A binder for this site on the plasmid replication, integration and excision activator from Micromonosporaceae had to match a chemically mixed surface. Its strands and loops presented valines, leucines and a tyrosine, which favor burial, beside amides and charges of both signs, which need water or a polar partner. All structures and binding outcomes described here were computed, and none was measured.

Target sequence: MGRLLLDTSKVSYEVAVNPVPKLDQSGQQKFDRETKQPMWAVQLYALSEGSAEVINVTVVSPVMPAVAVRQPVVPMDLEALPWVNDRDGKVRSGVAFRASALTAMETAGV

Starting minibinder, 64 residues: SIYTEKEIENIAENAVDILTKLVKSGKITIDQAIGILEDVLDEIDHKDHDKYFKKYAKILLKLN

Folding the sequences together gives this model.
């Protein structure tokens, strides 16, 4: 399954819901199989000309991103990972978002 | 849910502030702002989701 690297240069991102450990079914933090690094769940506003949406981003990083609600950020190496699940003839699909870091941007007047 | 009531209120208040600015600048409609607020509050996964949504959506609806 291909990973789609996203161009972030025309989108402004802000933290909507602060980062928390991404948990498995047992309540333990998930780790990325390839990098062996912990996963963090964060939600961002994605703001562009004439539109706004929220995206749920998994950050794969050794430490929790040090960002808070409302912080402008740039998601580094932002990827869209399309997925499809076929279970008993029921097809479900969606897009997972993944980044290697969130770089804090300075807010105006701060 | 792992969020305290204070944290949920902070998240929702910041969402309304951002969405109000976007509506007033003409970047999104009130209906779009309400949908985004719902998405933010759905991520929190709180038992009182409907309470918070009704409270803060009312603020956005007054922007008419």
């Amino acid at each position: 399954m291909g990973r789609l690297l996203l161009d972030t240069s025309k989108v402004s991102y802000e933290v909507a819901v602060n980062p928390v450990p991404k948990l498995d079914q047992s309540g333990q933090q998930k780790f990325d199989r390839e990098t062996k690094q912990p996963m963090w769940a964060v939600q961002l506003y994605a703001l562009s000309e004439g539109s706004a949406e929220v995206i749920n981003v998994t950050v794969v990083s050794p430490v929790m991103p040090a960002v808070a609600v409302r912080q402008p950020v740039v998601p580094m190496d932002l990827e869209a990972l399309p997925w499809v699940n076929d279970r008993d003839g029921k097809v479900r699909s969606g897009v997972a978002f993944r980044a290697s870091a969130l770089t804090a941007m300075e807010t105006a007047g701060v | 849910s792992i969020y305290t009531e204070k944290e949920i209120e902070n998240i929702a208040e910041n969402a309304v502030d951002i969405l109000t600015k976007l509506v007033k600048s003409g970047k999104i409609t009130i209906d779009q702002a309400i949908g985004i607020l719902e998405d933010v509050l759905d991520e929190i996964d709180h038992k009182d989701h409907d309470k918070y949504f009704k409270k803060y959506a009312k603020i956005l609806l007054k922007l008419n």

In the starting design, binder Ile2, Tyr3 and Ile11 covered the patch around target Val17 and Val20. The first helix placed Asn14, Asp17, Ile18 and Lys21 around target Arg70. The second laid Ile36, Asp39 and Glu43 across the target's strands. Each candidate carried one or more swaps in the binder and was compared with the parent, the best design up to that point.

With E43N applied, predicted binding was greatly enhanced. Like the glutamate before it, binder Asn43 lay against target Val17 and Gln43, but it added a hydrogen bond to target Asn56. An amide can both donate and accept hydrogen bonds, and it probably suited this uncharged patch better than a carboxylate. The swap was carried forward.

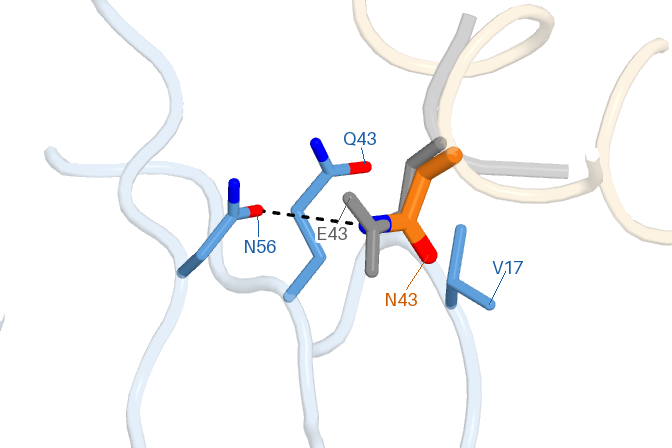
E43N is shown with the old side chain in gray, the new one in orange, and target Val17, Gln43 and Asn56 in blue. Here and below, any dashes link polar atoms that lie close in one sampled model; the discussion ignores those that don't recur across predictions.

Binding was evaluated for Y3L/I36L/V40Y, which hurt it badly in the prediction. In the parent, Tyr3 touched target Val17 and Val20, while Ile36 and Val40 on the second helix both met target Tyr45. The candidate could not be placed reliably. A tyrosine at binder position 40 may have crowded the interface, although the swaps could not be judged separately.

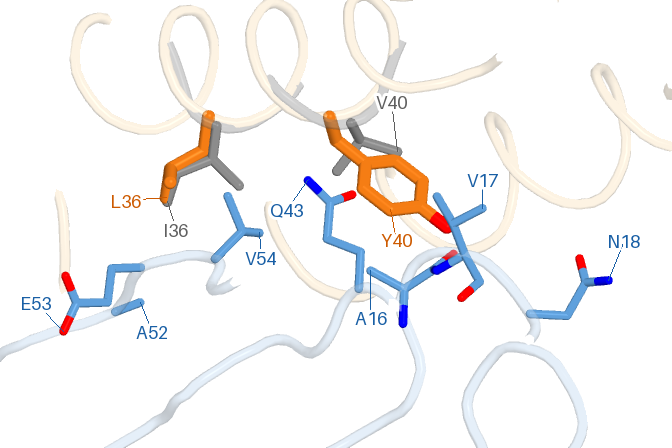
I36L and V40Y are overlaid on the parent complex near target Val17, Gln43, Ala52 and Val54.

After I18R, the binder was predicted to bind more loosely. Its Ile18 had rested on target Tyr45. The arginine kept that contact and formed a salt bridge with target Glu14, but also approached the like charge of target Arg70. Binder Asn14 lost its hydrogen bond to that arginine, and binder Tyr3 left target Val17. These costs apparently outweighed both the bridge and new contacts along the second helix.

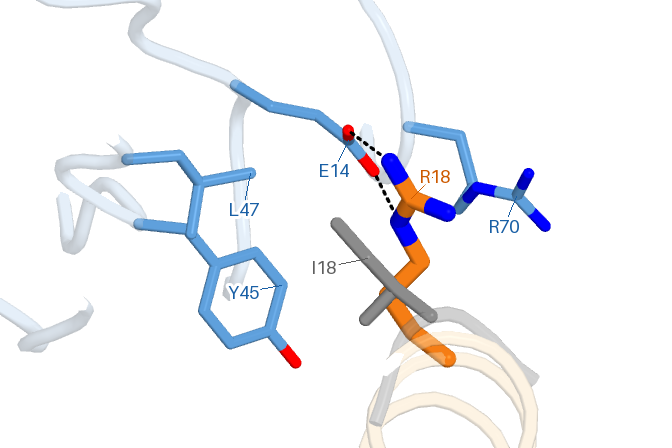
I18R is shown with target Glu14, Tyr45, Leu47 and Arg70.

Against the parent, A15V/K27Q/D39F roughly tied on predicted binding. The binder, however, sat differently on the target. Its loop residue 27 moved from the fringe of target Gly50 and Ser51 to hydrogen-bond with target Asp7 and Tyr13. Binder Phe39 met target Met1 and Pro82 instead of Val54, and binder Val15 grazed target Ser93 and Gly94. The tie therefore said little about the original site, and the parent was retained.

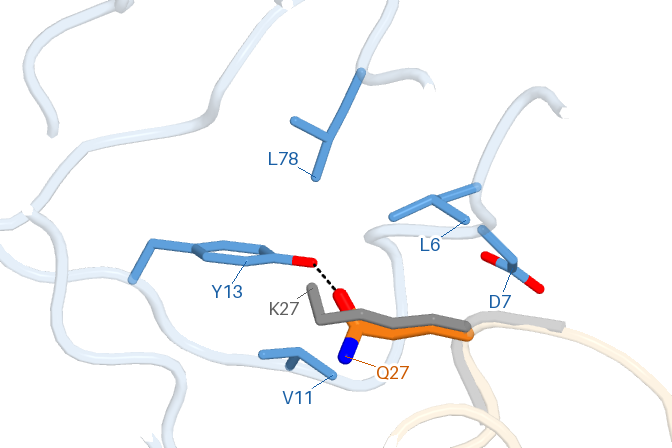
K27Q is shown, with the two binders overlaid, near target Leu6, Asp7, Val11 and Tyr13.

With K21E applied, predicted binding was sharply reduced. Binder Lys21 had stood close to target Arg70, so an acid might have been expected to turn repulsion into attraction. Yet no dependable arrangement of the complex emerged, and the parent's contacts did not explain the loss.

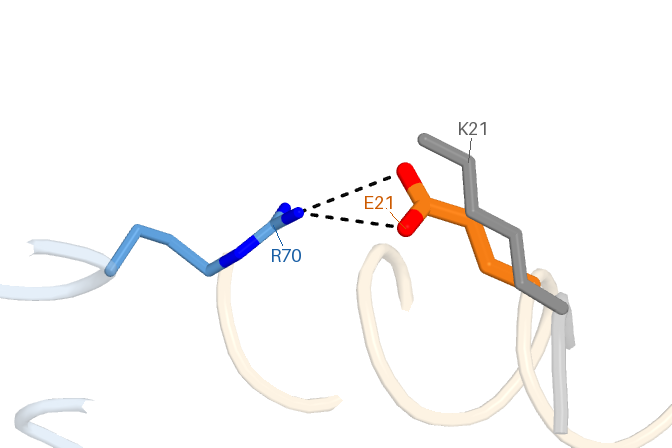
K21E is shown beside target Arg70.

Binding was modelled for N10D/N14G/N43E, which weakened it severely and left the binder's placement uncertain. Binder Asn10 had only brushed target Val69, but Asn14 and Asn43 had hydrogen-bonded to target Arg70 and Asn56, respectively. Removing both bonding amides and putting a flexible glycine into the first helix could each have contributed.

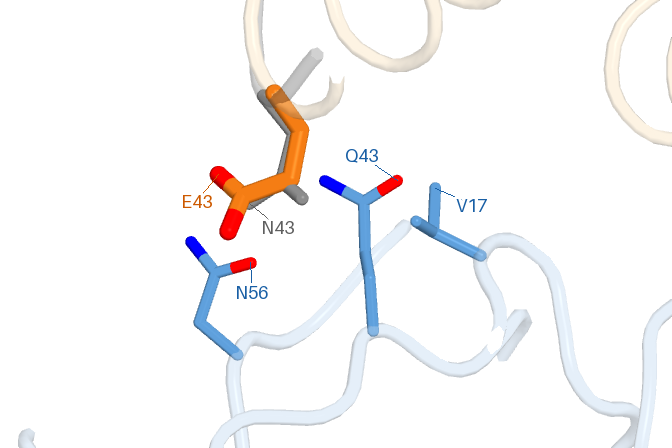
N43E is shown with target Val17, Gln43 and Asn56.

After Y3F/I36L/N43D, the binder was expected to bind far more loosely, and its position was unresolved. The first two swaps were conservative changes facing target Val20 and Tyr45, respectively. The third put an acid in place of the amide that had bonded to target Asn56. That charge was a plausible cause, given the earlier gain from E43N, but it was not isolated.

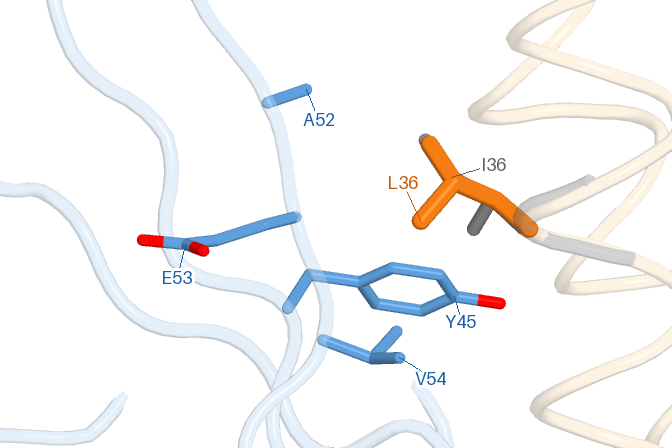
I36L is overlaid on the parent complex near target Tyr45, Ala52, Glu53 and Val54.

Against the parent, N10G lost heavily on predicted binding and yielded no trustworthy complex. Binder Asn10 had made only glancing contact with target Val69, too little to account for the result. Glycine favors helices poorly, so the swap may have loosened the first helix itself.

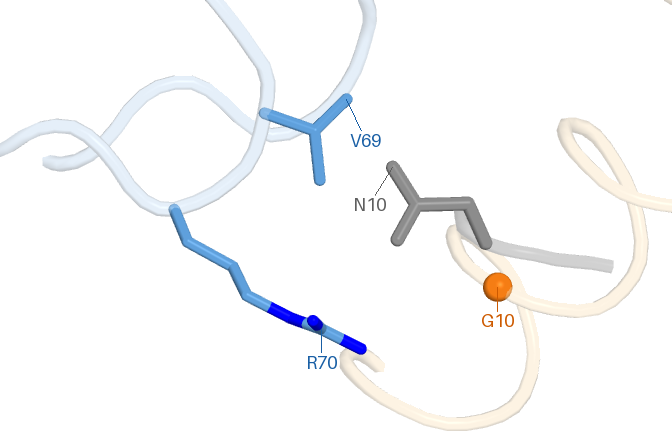
N10G is shown with target Val69 and Arg70.

With D17Y/K21D/I36H applied, computed binding fell steeply, and the binder found no well-defined position. The swaps removed the salt bridge from binder Asp17 to target Arg70 and reversed the nearby charge at binder position 21. They also put a polar ring where isoleucine had covered target Tyr45 and Ala52. Any of these changes could have been costly.

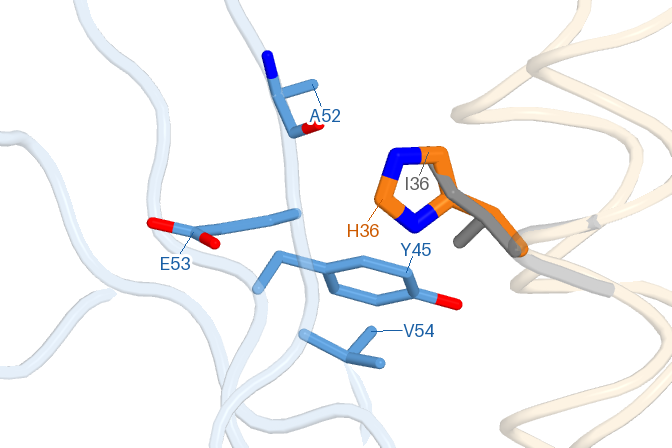
I36H is overlaid on the parent complex near target Tyr45, Ala52 and Val54.

Binding was evaluated for A15G/K21A/V40K, which was predicted to hurt it greatly. Binder Val40 had leaned on target Tyr45, with binder Ala15 at the edge of the same residue. No reliable complex was obtained. A charge at this nonpolar contact, or a glycine in the helix, may have outweighed any relief from removing the lysine near target Arg70.

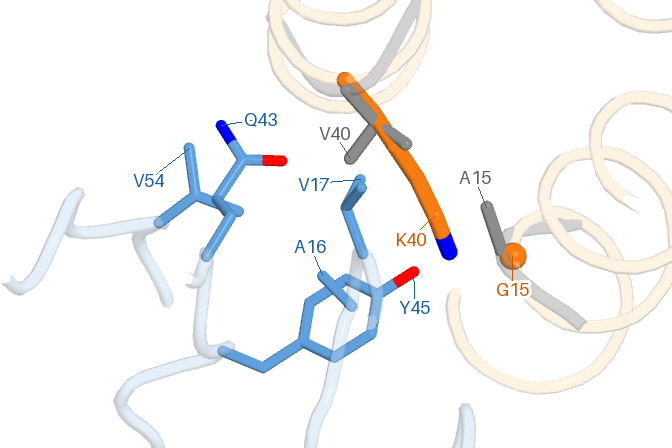
V40K and A15G are overlaid on the parent complex near target Val17, Gln43, Tyr45 and Val54.

After I18R/K21E/I36L, the binder was predicted to bind much more tightly. Binder residue 18 left target Tyr45 for a salt bridge with target Glu14, and binder Glu21 replaced a repulsion with a salt bridge to target Arg70. Binder Leu36 kept the contacts with target Tyr45 and Ala52 and extended them to Glu53 and Val54. Binder Leu19, Gln32 and Asn43 also gained interactions, while Tyr3 and Asn14 lost some.

I18R and K21E had each lowered predicted binding alone, so their effects depended on context. Plausibly, binder Glu21 offset the repulsion between binder Arg18 and target Arg70, letting one pair of opposite charges face another. The share owed to the leucine was not isolated. All three swaps were carried forward.

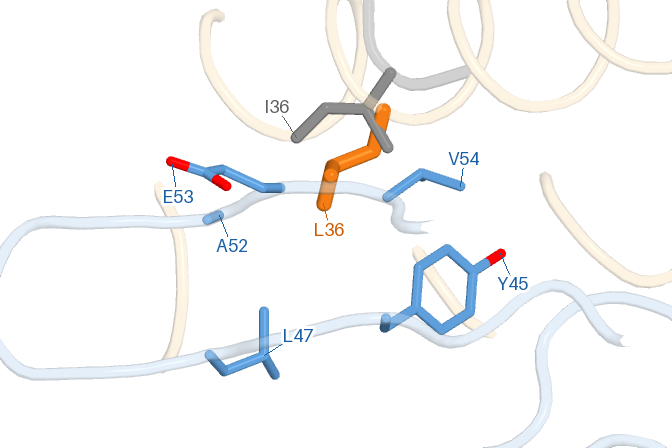
I36L is shown with target Tyr45, Leu47, Ala52, Glu53 and Val54.

Against this parent, R18I/L36I/N43E lost by a wide margin on predicted binding and could not be positioned with confidence. It gave up the salt bridge to target Glu14, the leucine that reached target Val54 and the amide that now bonded to target Gln43. Binder Glu21 was again left without its neighboring arginine, consistent with the two charges working together.

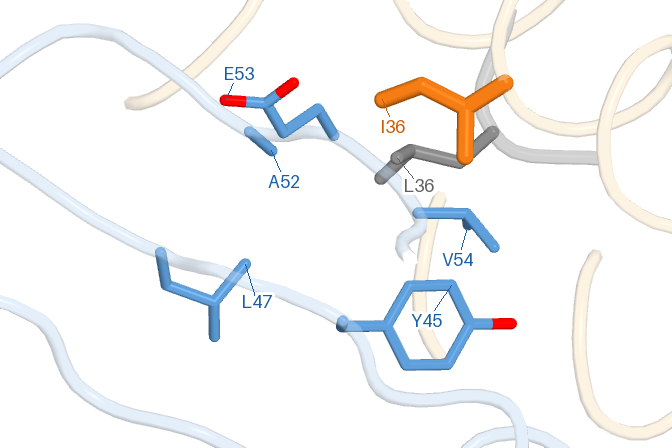
L36I is shown with target Tyr45, Leu47, Ala52 and Val54.

With L36W applied, predicted binding was reduced. Binder Leu36 had fitted against target Tyr45 and Ala52 through Val54, whereas the tryptophan lay on another surface, which included target Arg3, Leu81 and Arg98. The changed placement suggested that the indole was too bulky for the original patch.

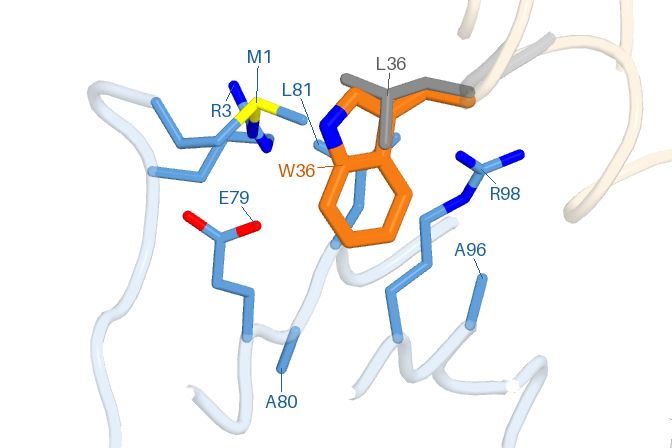
L36W is shown, with the two binders overlaid, near target Arg3, Glu79, Leu81 and Arg98.

Binding was computed for R18V/Q32D/L36I, which impaired it severely and gave no credible placement. Valine could not replace the arginine's bridge to target Glu14. Aspartate brought a charge to where binder Gln32 had touched target Ala52, and isoleucine reshaped the contact with target Tyr45. The loss could not be assigned to one swap.

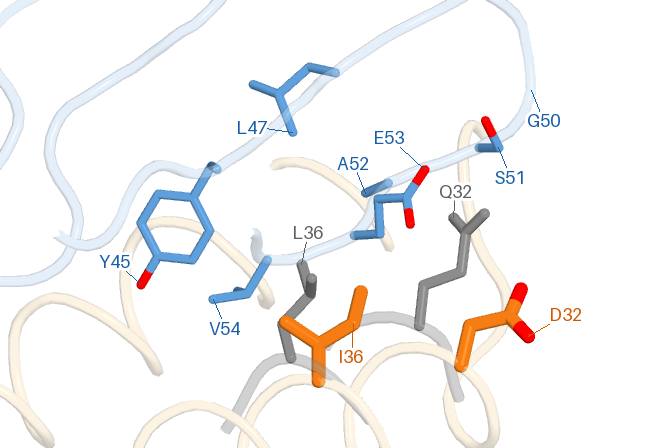
L36I and Q32D are shown with target Tyr45, Ser51, Ala52 and Glu53.

After D39A, the binder was expected to bind more tightly. Binder residue 39 touched target Val54 both before and after the swap, and binder Tyr3 gained a contact with target Val20. Alanine probably spared the cost of holding a carboxylate against a nonpolar side chain, and it also favors helices. This candidate became the parent.

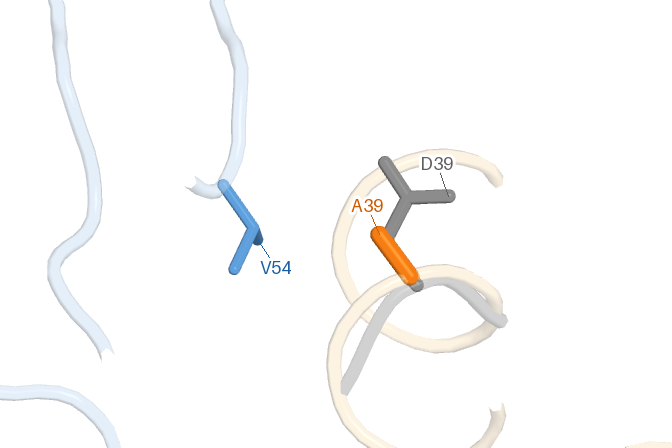
D39A is shown beside target Val54.

Against the parent, L22V/I28S/L36Y lost heavily on modelled binding, with no settled position on the target. Binder Leu22 and Ile28 had only skimmed target Leu47, so shrinking them may have mattered more to the binder's own fold. Tyrosine in place of Leu36 may have been too large beside target Tyr45 and Val54, as tryptophan had appeared to be.

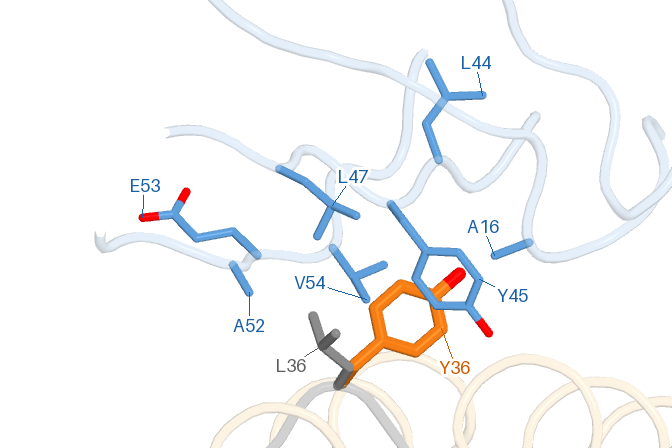
L36Y is overlaid on the parent complex near target Tyr45, Leu47, Ala52 and Val54.

With A39S applied, predicted binding was about maintained. Serine touched target Val54 just as alanine had. The position thus seemed to accept a small, uncharged side chain with or without a hydroxyl. The parent kept its alanine.

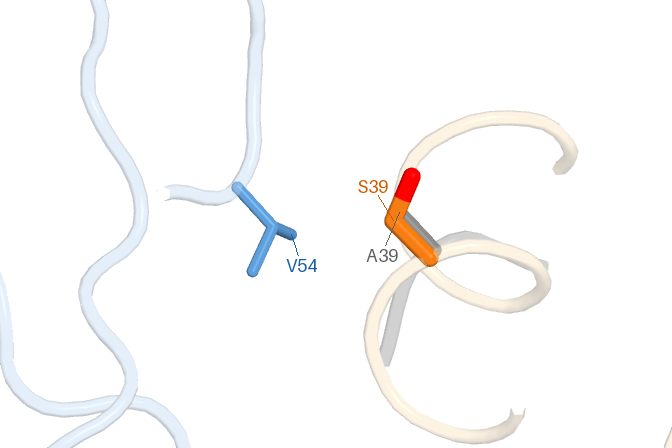
A39S is shown beside target Val54.

Binding was evaluated for R18E/E21R/I44Y, which hurt it greatly in the prediction. Binder Glu18 bridged to target Arg70 but now faced the like charge of target Glu14, while binder Arg21 traded a bridge for repulsion from target Arg70. Binder Tyr44 hydrogen-bonded to target Gln43, which the isoleucine had scarcely reached, but binder Asn43 lost its own bond there, and binder Ile2 and Tyr3 left target Val20. The orientation of the charge pair probably mattered, although the tyrosine could have contributed.

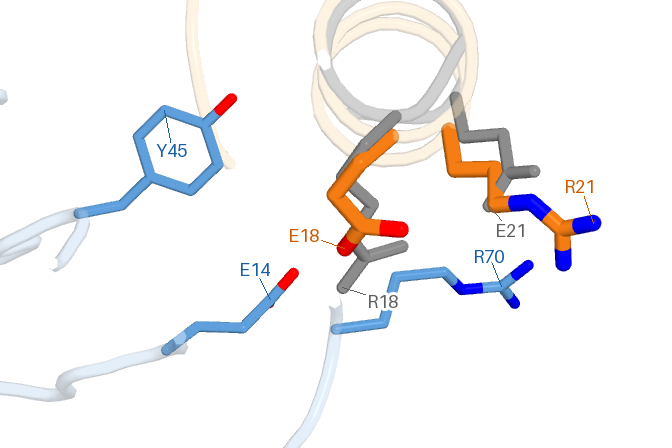
R18E and E21R are shown with target Glu14, Tyr45 and Arg70.

After I2Q, the binder was predicted to bind about as before. In the binder's N-terminal loop, glutamine preserved the isoleucine's contacts with target Val20 and Leu23 and added a hydrogen bond to the backbone of target Pro21. That bond may merely have replaced one to water. The swap was not kept.

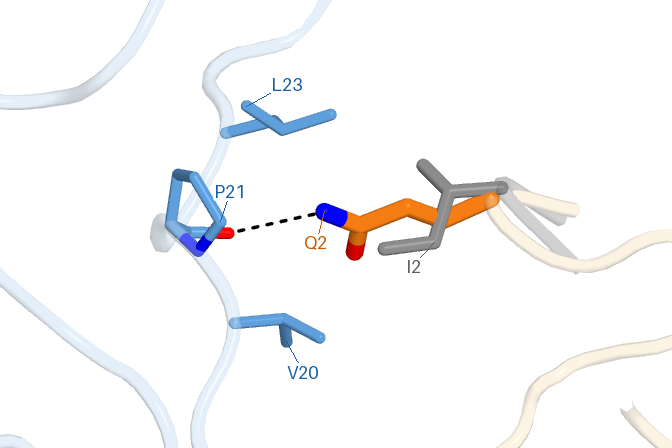
I2Q is shown with target Val20, Pro21 and Leu23.

The best design of the series carried I18R/K21E/I36L/D39A/E43N. It ranked far above the starting design in predicted binding, and its interface was modelled with confidence.

Final sequence: SIYTEKEIENIAENAVDRLTELVKSGKITIDQAIGLLEAVLDNIDHKDHDKYFKKYAKILLKLN

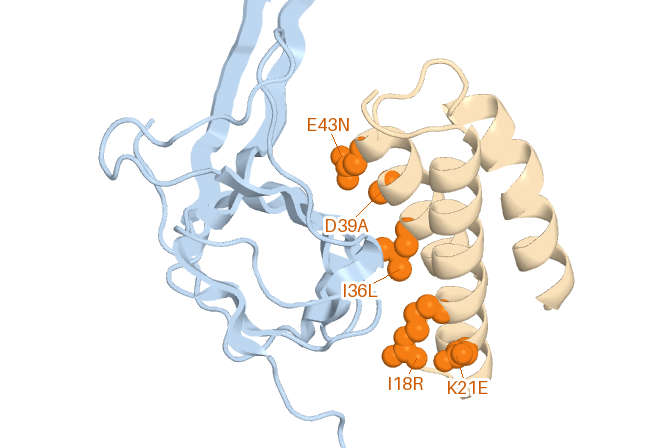
The whole final complex is shown with the target in pale blue, the binder in pale orange, and side chains that differ from the start as orange spheres.

Overall, the predictions favored a binder with compact, uncharged side chains against the target's strands and a complementary charge pair beside them. On the second helix, this meant leucine at position 36 and valine at 40 over target Tyr45 and Val54, alanine or serine at 39, and asparagine at 43 near target Gln43. The evidence was most direct for positions 39 and 43, where single swaps that removed an acid improved predicted binding. On the first helix, the predictions favored Arg18 facing target Glu14 together with Glu21 facing target Arg70, a pairing that arrived alongside Leu36. Binder Ile11, Leu19 and Gln32 and the N-terminal loop completed the interface, with position 2 accepting isoleucine or glutamine.

The predictions disfavored installing either half of the charge pair alone, an acid at binder position 39 or 43, a bulky aromatic at 36, and glycine in the first helix. Reversing the charge pair and placing a large or charged residue at 40 also accompanied steep predicted losses, though only in combination with other swaps.